The site on this bacterial glyoxalase/fosfomycin resistance/dioxygenase domain-containing protein poses a mixed chemical problem. A binder has to cover loops rich in methionine and proline while also meeting strands where nonpolar, aromatic and charged side chains lie together. All structures and binding effects described here are model predictions, and experiments might show otherwise.

Target sequence: MPQPIAYLSFNGNCADAMKFYERALGGKLELMMTFGDSPMCAQMPKESLSLIAHARLALEGGDSMGALYAGDCPPSMPYEGIKGVSLTLNYDTVEQAERVFDALADGGTVTMPMQPAFWAKTWGMLVDRFGTPWIVNGENLPI

Starting minibinder, 93 residues: GFEIDESEDDEELEAIEDEFSEADDEDALEEILENALERFAERSSEEEFLRIFKRLFSAYFEVYKALSPSANAYEEFRFYMIFYDQLLQRRRR

Predicted structure:
Amino acid sequence: MPQPIAYLSFNGNCADAMKFYERALGGKLELMMTFGDSPMCAQMPKESLSLIAHARLALEGGDSMGALYAGDCPPSMPYEGIKGVSLTLNYDTVEQAERVFDALADGGTVTMPMQPAFWAKTWGMLVDRFGTPWIVNGENLPI
Amino acid sequence: GFEIDESEDDEELEAIEDEFSEADDEDALEEILENALERFAERSSEEEFLRIFKRLFSAYFEVYKALSPSANAYEEFRFYMIFYDQLLQRRRR
Repeated sequence: MPQPIAYLSFNGNCADAMKFYERALGGKLELMMTFGDSPMCAQMPKESLSLIAHARLALEGGDSMGALYAGDCPPSMPYEGIKGVSLTLNYDTVEQAERVFDALADGGTVTMPMQPAFWAKTWGMLVDRFGTPWIVNGENLPI
Repeated sequence: GFEIDESEDDEELEAIEDEFSEADDEDALEEILENALERFAERSSEEEFLRIFKRLFSAYFEVYKALSPSANAYEEFRFYMIFYDQLLQRRRR
């Protein structure tokens, strides 16, 4: 059964963002390659070589194949931010959901504080300090 | 550690690079690269596979640009970064 996996684009701060997600979500950064270490090294300006060409964070405790992919937008391309999407996290307990929500919200903006809903004991919305929008649900309720 | 057969890989890699030059179109070129990467992913160490990926993609990309001069080079590169990573994940299982 297919499951979508996000590929996030950042404006030069992909390395910091992915390390932040490793801490906040738990998981393992299994690949993080700069443009300088990639086959595009000779095609890129020197100032771009430390940017992230490709990264993958394997997520703990999720279904098989849980991951986030990411990279930095090259300087030759316009960066438009992460728009029109939110990444949704579902946790088994309110306590897990609140811990992850608070970690992701550090330095970011809470757009909907964690609160009960008819579908979950708690849920909330935020945009993190790297511009990624999140929805976090606690314990899902039967509907 | 100790590696004995690097010269045999060089001859195989040179043959693949020659195949790139002989490819008639973009689809043929892509098939050559993808088949080669799959073979080396299964039999090379991760360190060797990275070196092979860098070498083969670089040679591939020079021919690709000649066949498709208006194509978005970054999107092509991103596709093969994903392809490379998928092969790494497959071999680790």

Initially, binder helix 3 lies mainly against the target loop around Pro39, while helix 4 reaches the target strands bearing Tyr7, His54, Arg56 and Tyr69. Every edit is to the binder, and each variant is built on and compared with the incumbent, the best design so far.

The first variant, Phe53→Leu + Phe61→Trp, changes two helix 3 rings, one resting on target Pro39 and the other on Met40 and Gln43. After these edits, the binder is predicted to lose affinity. Leu53 still meets Pro39, but Trp61 leaves Met40 and only grazes Gln43, suggesting that the larger ring fits poorly.

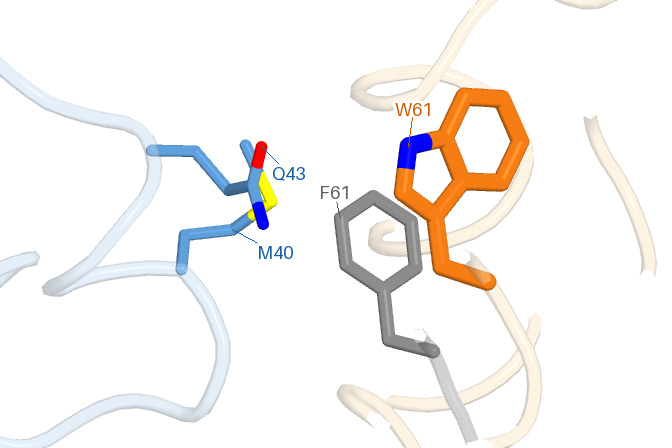
Phe61→Trp is shown near target Met40 and Gln43, with the old side chain gray, the new one orange and target residues blue. These views use one predicted model apiece and draw its polar contacts as dashes; the description keeps to bonds found in a majority of the models.

Leu50→Gln + Phe53→Asp replaces side chains that lie against target Met33 and Pro39, respectively. Carrying both, the binder is severely impaired in predicted binding. No reliable bound arrangement emerges, plausibly because polar groups are costly to bury against these nonpolar residues.

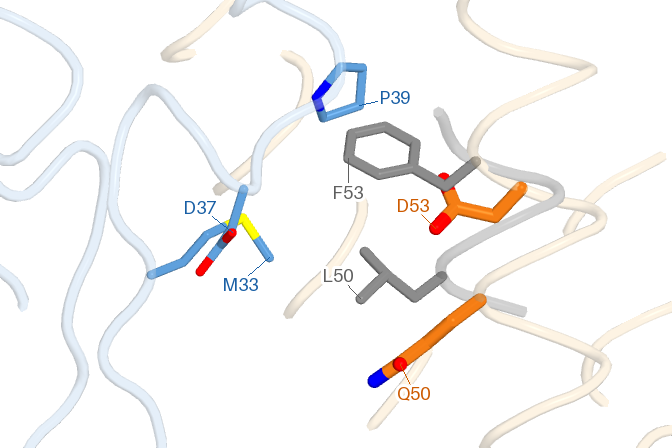
Leu50→Gln and Phe53→Asp are shown with target Met33, Asp37 and Pro39.

In Lys65→Leu + Tyr74→Met, the original lysine brushes target Gln43, and the tyrosine sits among target Phe35, Pro74 and Met77. Our calculations indicate that the pair is roughly neutral toward complex formation, so it is not kept. Met74 retains Phe35 and Pro74 and trades Met77 for Met40, so a flexible nonpolar chain may substitute for the ring.

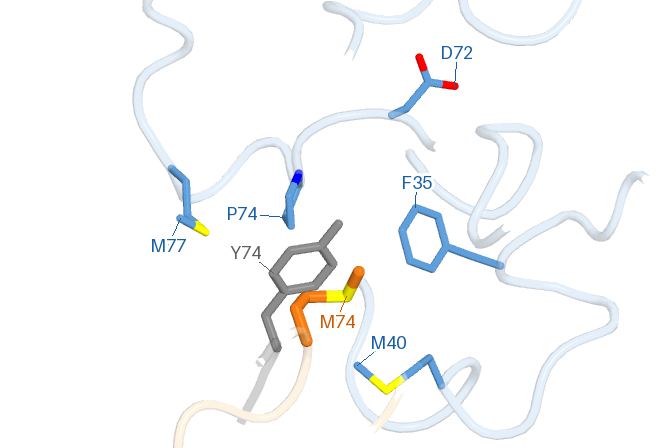
Tyr74→Met is shown with target Phe35, Met40, Pro74 and Met77.

Glu62→Asp + Asp85→Glu shortens an acid that skims target Gln43 and lengthens one that touches target Leu31, hydrogen-bonds to His54 and forms a salt bridge with Arg56. The combination is computed to be favorable for binding and becomes the incumbent. Glu85 keeps both polar interactions and contacts target Tyr69 in place of Leu31, while Asp62 has no stable partner. The extra methylene may seat the acid better, although binder Lys54 also gains a hydrogen bond to the target backbone at Asp37.

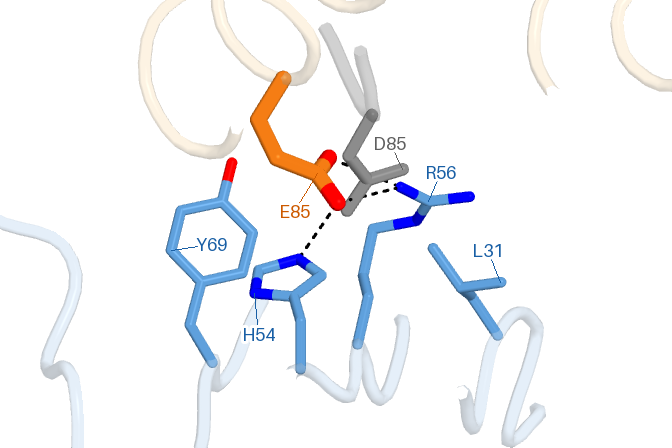
Asp85→Glu is shown with target Leu31, His54, Arg56 and Tyr69.

Phe57→Met + Phe61→Leu + Gln89→Asp alters one residue resting on target Pro39 and two that now only graze target Gln43 and Ile5, respectively. In the presence of these edits, modelled binding appears enhanced, and all three are carried forward. Binder Met57, Leu61 and the unedited Ser58 gather on Pro39, while Asp89 makes no lasting contact. Smaller, more adaptable side chains may let helix 3 settle around the proline.

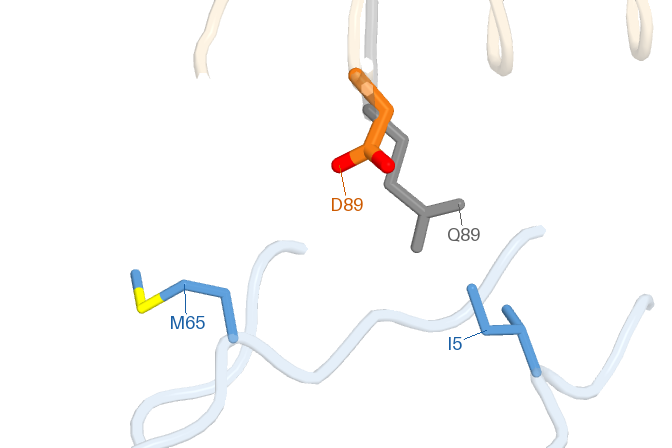
Gln89→Asp is shown with target Ile5 and Met65.

Leu61→Phe + Tyr74→Ile + Glu75→Phe changes the leucine on target Pro39, the tyrosine now touching target Phe35, Met40, Pro74 and Met77, and an unengaged glutamate. Predicted binding after these edits is weaker. Phe61 adds Met40 and Phe75 reaches Met77, but Ile74 keeps only Met40 and Pro74. The added rings apparently do not compensate for a short, branched residue at 74.

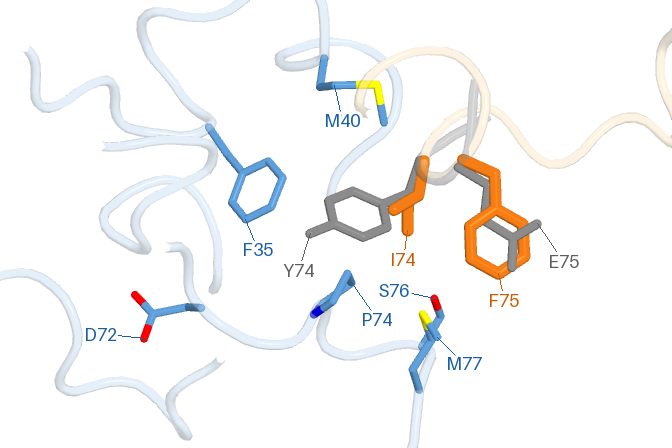
Tyr74→Ile and Glu75→Phe are shown with target Phe35, Met40, Pro74 and Met77.

Met57→Ile + Phe77→Tyr edits two neighbors of target Pro39, of which the phenylalanine also meets target Met40 and Ala53. After this change, the binder is expected to show a large loss in affinity. Both positions keep their partners and Tyr77 adds target Met33, so the contacts do not explain the loss. Burial of the new hydroxyl is one possibility.

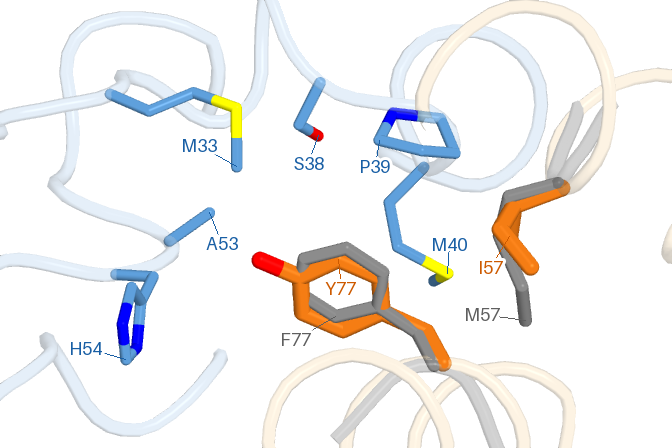
Met57→Ile and Phe77→Tyr are shown with target Met33, Pro39, Met40 and Ala53.

Ser21→Arg + Tyr64→Met + Leu88→Ile involves two residues without persistent target contacts and a leucine at the fringe of target Arg56. Carrying these edits, the binder is essentially unchanged in computed binding, and the incumbent stays. None of the new side chains engages the target, which probably accounts for the tolerance.

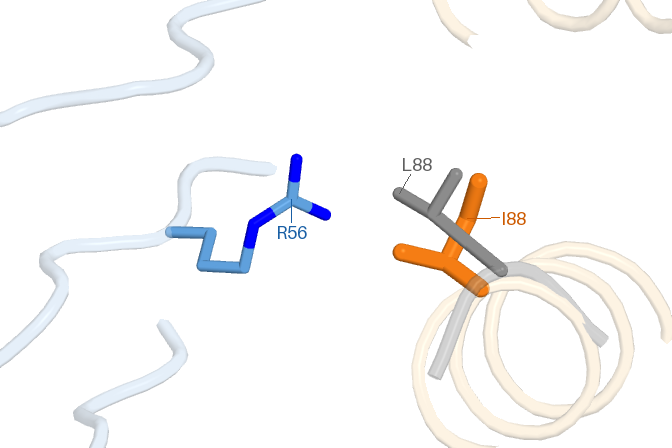
Leu88→Ile is shown with target Arg56.

Phe77→Ile + Leu88→Lys replaces the ring lying among target Pro39, Met40 and Ala53, along with the leucine near Arg56. Our calculations indicate that the pair strongly disfavors complex formation. Ile77 reaches only Met40, and Lys88 brings a positive charge close to Arg56. Lost packing and repulsion may both contribute.

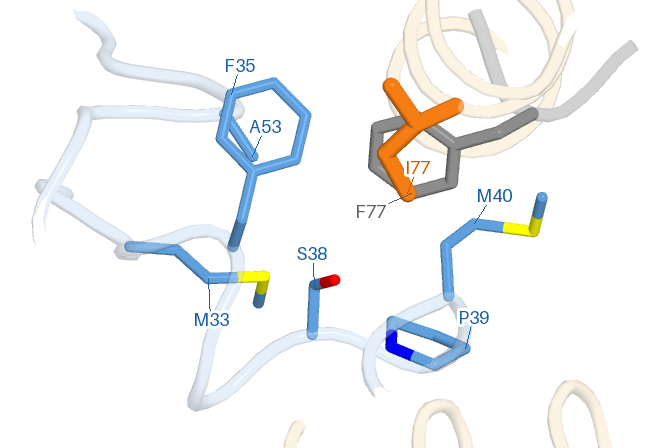
Phe77→Ile is shown with target Met33, Pro39, Met40 and Ala53.

Arg78→Glu + Glu85→Arg reverses two charges on helix 4, where the arginine leans on target Tyr7 and the glutamate engages target His54, Arg56 and Tyr69. The exchange is predicted to be highly unfavorable for binding. Glu78 scarcely reaches Tyr7, while Arg85 loses the His54 hydrogen bond and faces Arg56 with a like charge, probably turning attraction into repulsion.

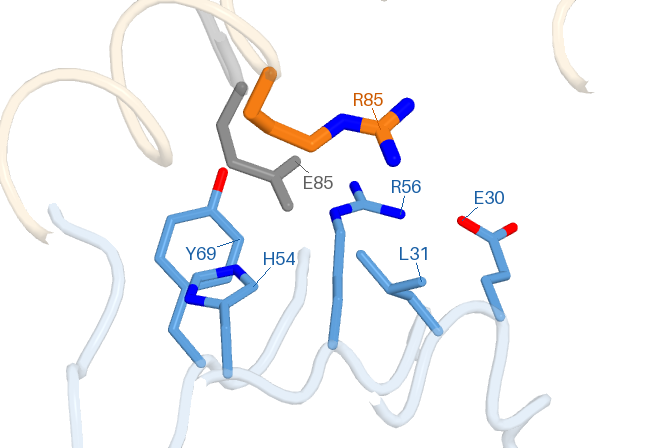
Glu85→Arg is shown with target His54, Arg56 and Tyr69.

Leu61→Ile + Glu85→Leu changes a contact with target Pro39 and the acid bonded to target His54 and Arg56. In the presence of these edits, modelled binding appears greatly diminished. Ile61 keeps Pro39, and Leu85 lies against His54 and Tyr69 without either polar bond. Because binder Asp89 takes over the Arg56 salt bridge, the missing hydrogen bond to His54 is a likely cause.

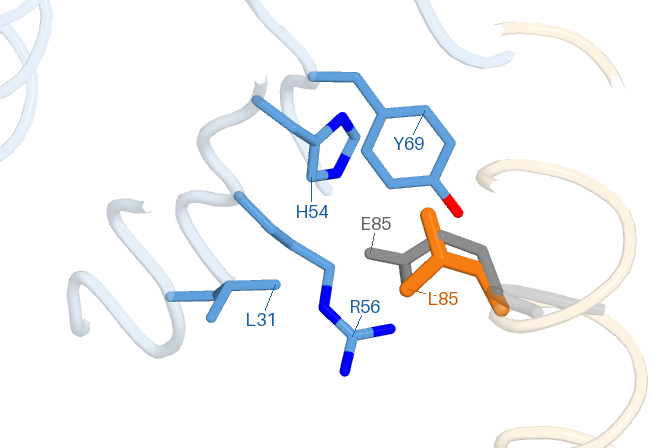
Glu85→Leu is shown with target Leu31, His54, Arg56 and Tyr69.

In Leu50→Trp + Ala73→Met + Tyr74→Thr, the outgoing leucine skims target Leu31 and Met33, the alanine meets Met40 and Gln43, and the tyrosine spans Phe35, Met40, Pro74 and Met77. Binding after these edits is predicted to be weaker. Trp50 settles on Met33 and Met73 keeps the alanine's partners, but Thr74 gives up Met40 and Met77, and binder Lys54 loses its hydrogen bond to target Asp37. A short, branched residue at 74 may again be partly responsible.

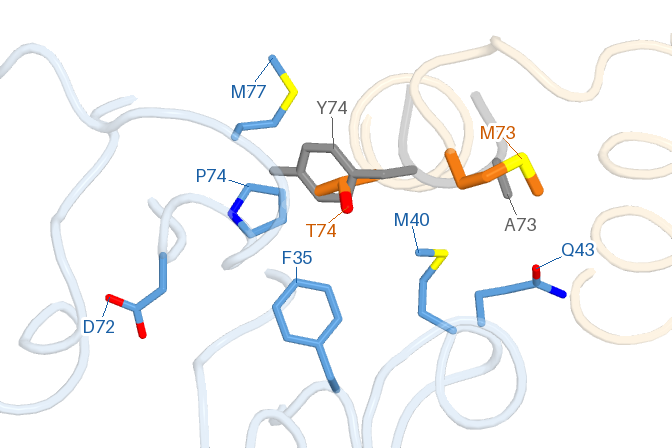
Ala73→Met and Tyr74→Thr are shown with target Phe35, Met40, Gln43, Pro74 and Met77.

Ala73→Leu + Glu85→Asp enlarges the residue beside target Met40 and Gln43 and shortens the acid at His54 and Arg56. After these edits, the binder is expected to lose affinity relative to the incumbent. Leu73 touches only Gln43, while Asp85 still hydrogen-bonds to His54 and meets Tyr69 but cedes Arg56 to binder Asp89. The shorter acid seems to cover the strands less well.

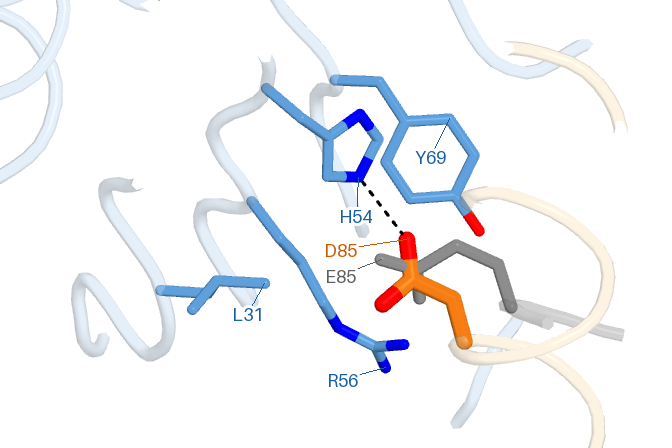
Glu85→Asp is shown with target Leu31, His54, Arg56 and Tyr69.

Glu75→Ser + Arg78→Glu replaces a glutamate with no regular partner and the arginine on target Tyr7. Carrying the pair, the binder is impaired in predicted binding. Neither new residue holds a target contact, which suggests that packing against Tyr7 matters. The drop is smaller than when Glu78 accompanies Arg85, consistent with an additional penalty from Arg85.

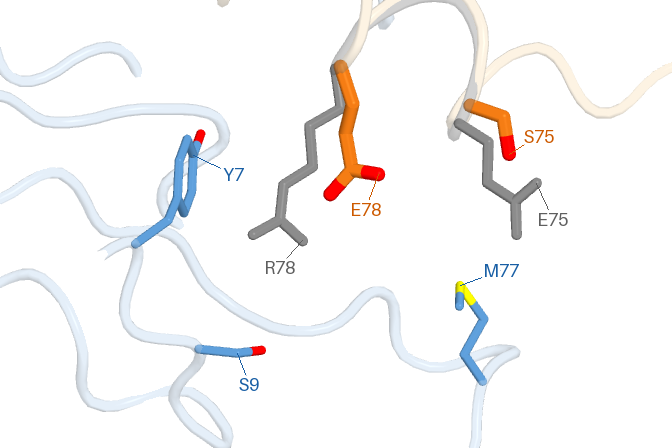
Glu75→Ser and Arg78→Glu are shown with target Tyr7, Ser9 and Met77.

Lys65→Glu + Leu88→His alters a lysine now hydrogen-bonded to target Gln43 and the leucine bordering target Arg56. Our calculations indicate that the edits are about neutral toward complex formation, and they are not adopted. Glu65 touches Gln43 without the hydrogen bond and His88 rests against Arg56, so small changes at the rim may cancel.

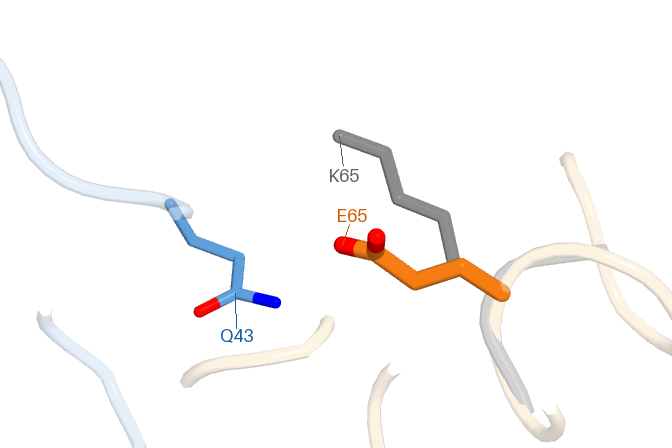
Lys65→Glu is shown with target Gln43.

Ala73→Leu + Glu85→Trp replaces the alanine against target Met40 and Gln43 and the glutamate against target His54, Arg56 and Tyr69. The pair is computed to be favorable for binding and becomes the incumbent. Leu73 keeps both partners. Trp85 preserves the glutamate's packing and a hydrogen bond to His54 and extends to target Glu30 and Leu31, while binder Asp89 supplies the Arg56 salt bridge. This design differs from the Leu73 and Asp85 variant only at 85, so its predicted advantage over that variant belongs to tryptophan, probably because the indole combines a broad surface with a hydrogen-bond donor.

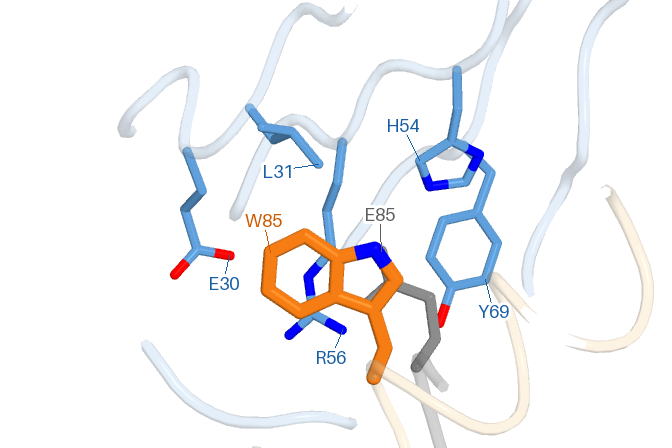
Glu85→Trp is shown with target Glu30, Leu31, His54, Arg56 and Tyr69.

This last incumbent is the best design overall and is predicted to bind far better than the start. It carries Phe57→Met + Phe61→Leu + Glu62→Asp + Ala73→Leu + Asp85→Trp + Gln89→Asp.

Final sequence: GFEIDESEDDEELEAIEDEFSEADDEDALEEILENALERFAERSSEEEFLRIFKRLMSAYLDVYKALSPSANLYEEFRFYMIFYWQLLDRRRR

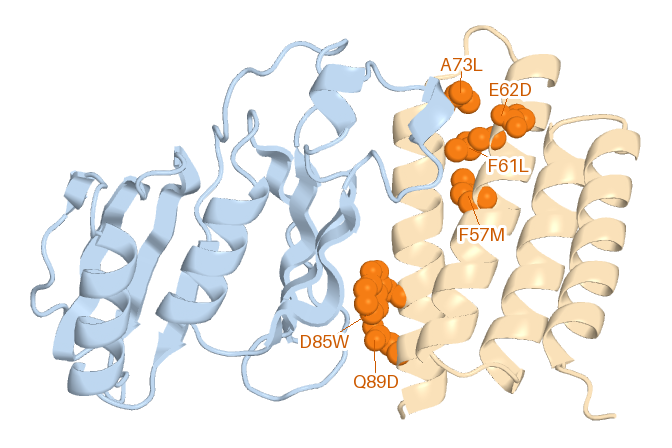
The final complex is shown with the target pale blue, the binder pale orange and side chains that differ from the start as orange spheres.

The predictions favor an interface carried mainly by binder helix 4. Position 85 does best with a large side chain that covers the strands and hydrogen-bonds to target His54, as tryptophan does, with Asp89 nearby to pair with target Arg56. Binder Phe77 suits the surface formed by target Pro39, Met40 and Ala53, and tyrosine or methionine at 74 suits target Phe35 and Pro74. Binder Arg78 and Ile82 cover target Tyr7, and Met81 covers target Met33 and His54, although positions 81 and 82 are never varied. On helix 3, the favored arrangement places Met57 and Leu61 around target Pro39, with Lys54 bonded to target Asp37.

Because the edits come in groups, the cautions are inferences. The predictions argue against polar replacements at binder positions 50 and 53 together, short branched residues at 74, tyrosine or isoleucine at 77, and glutamate at 78. They also disfavor added positive charge beside target Arg56, and side chains at 85 that give up the hydrogen bond to target His54.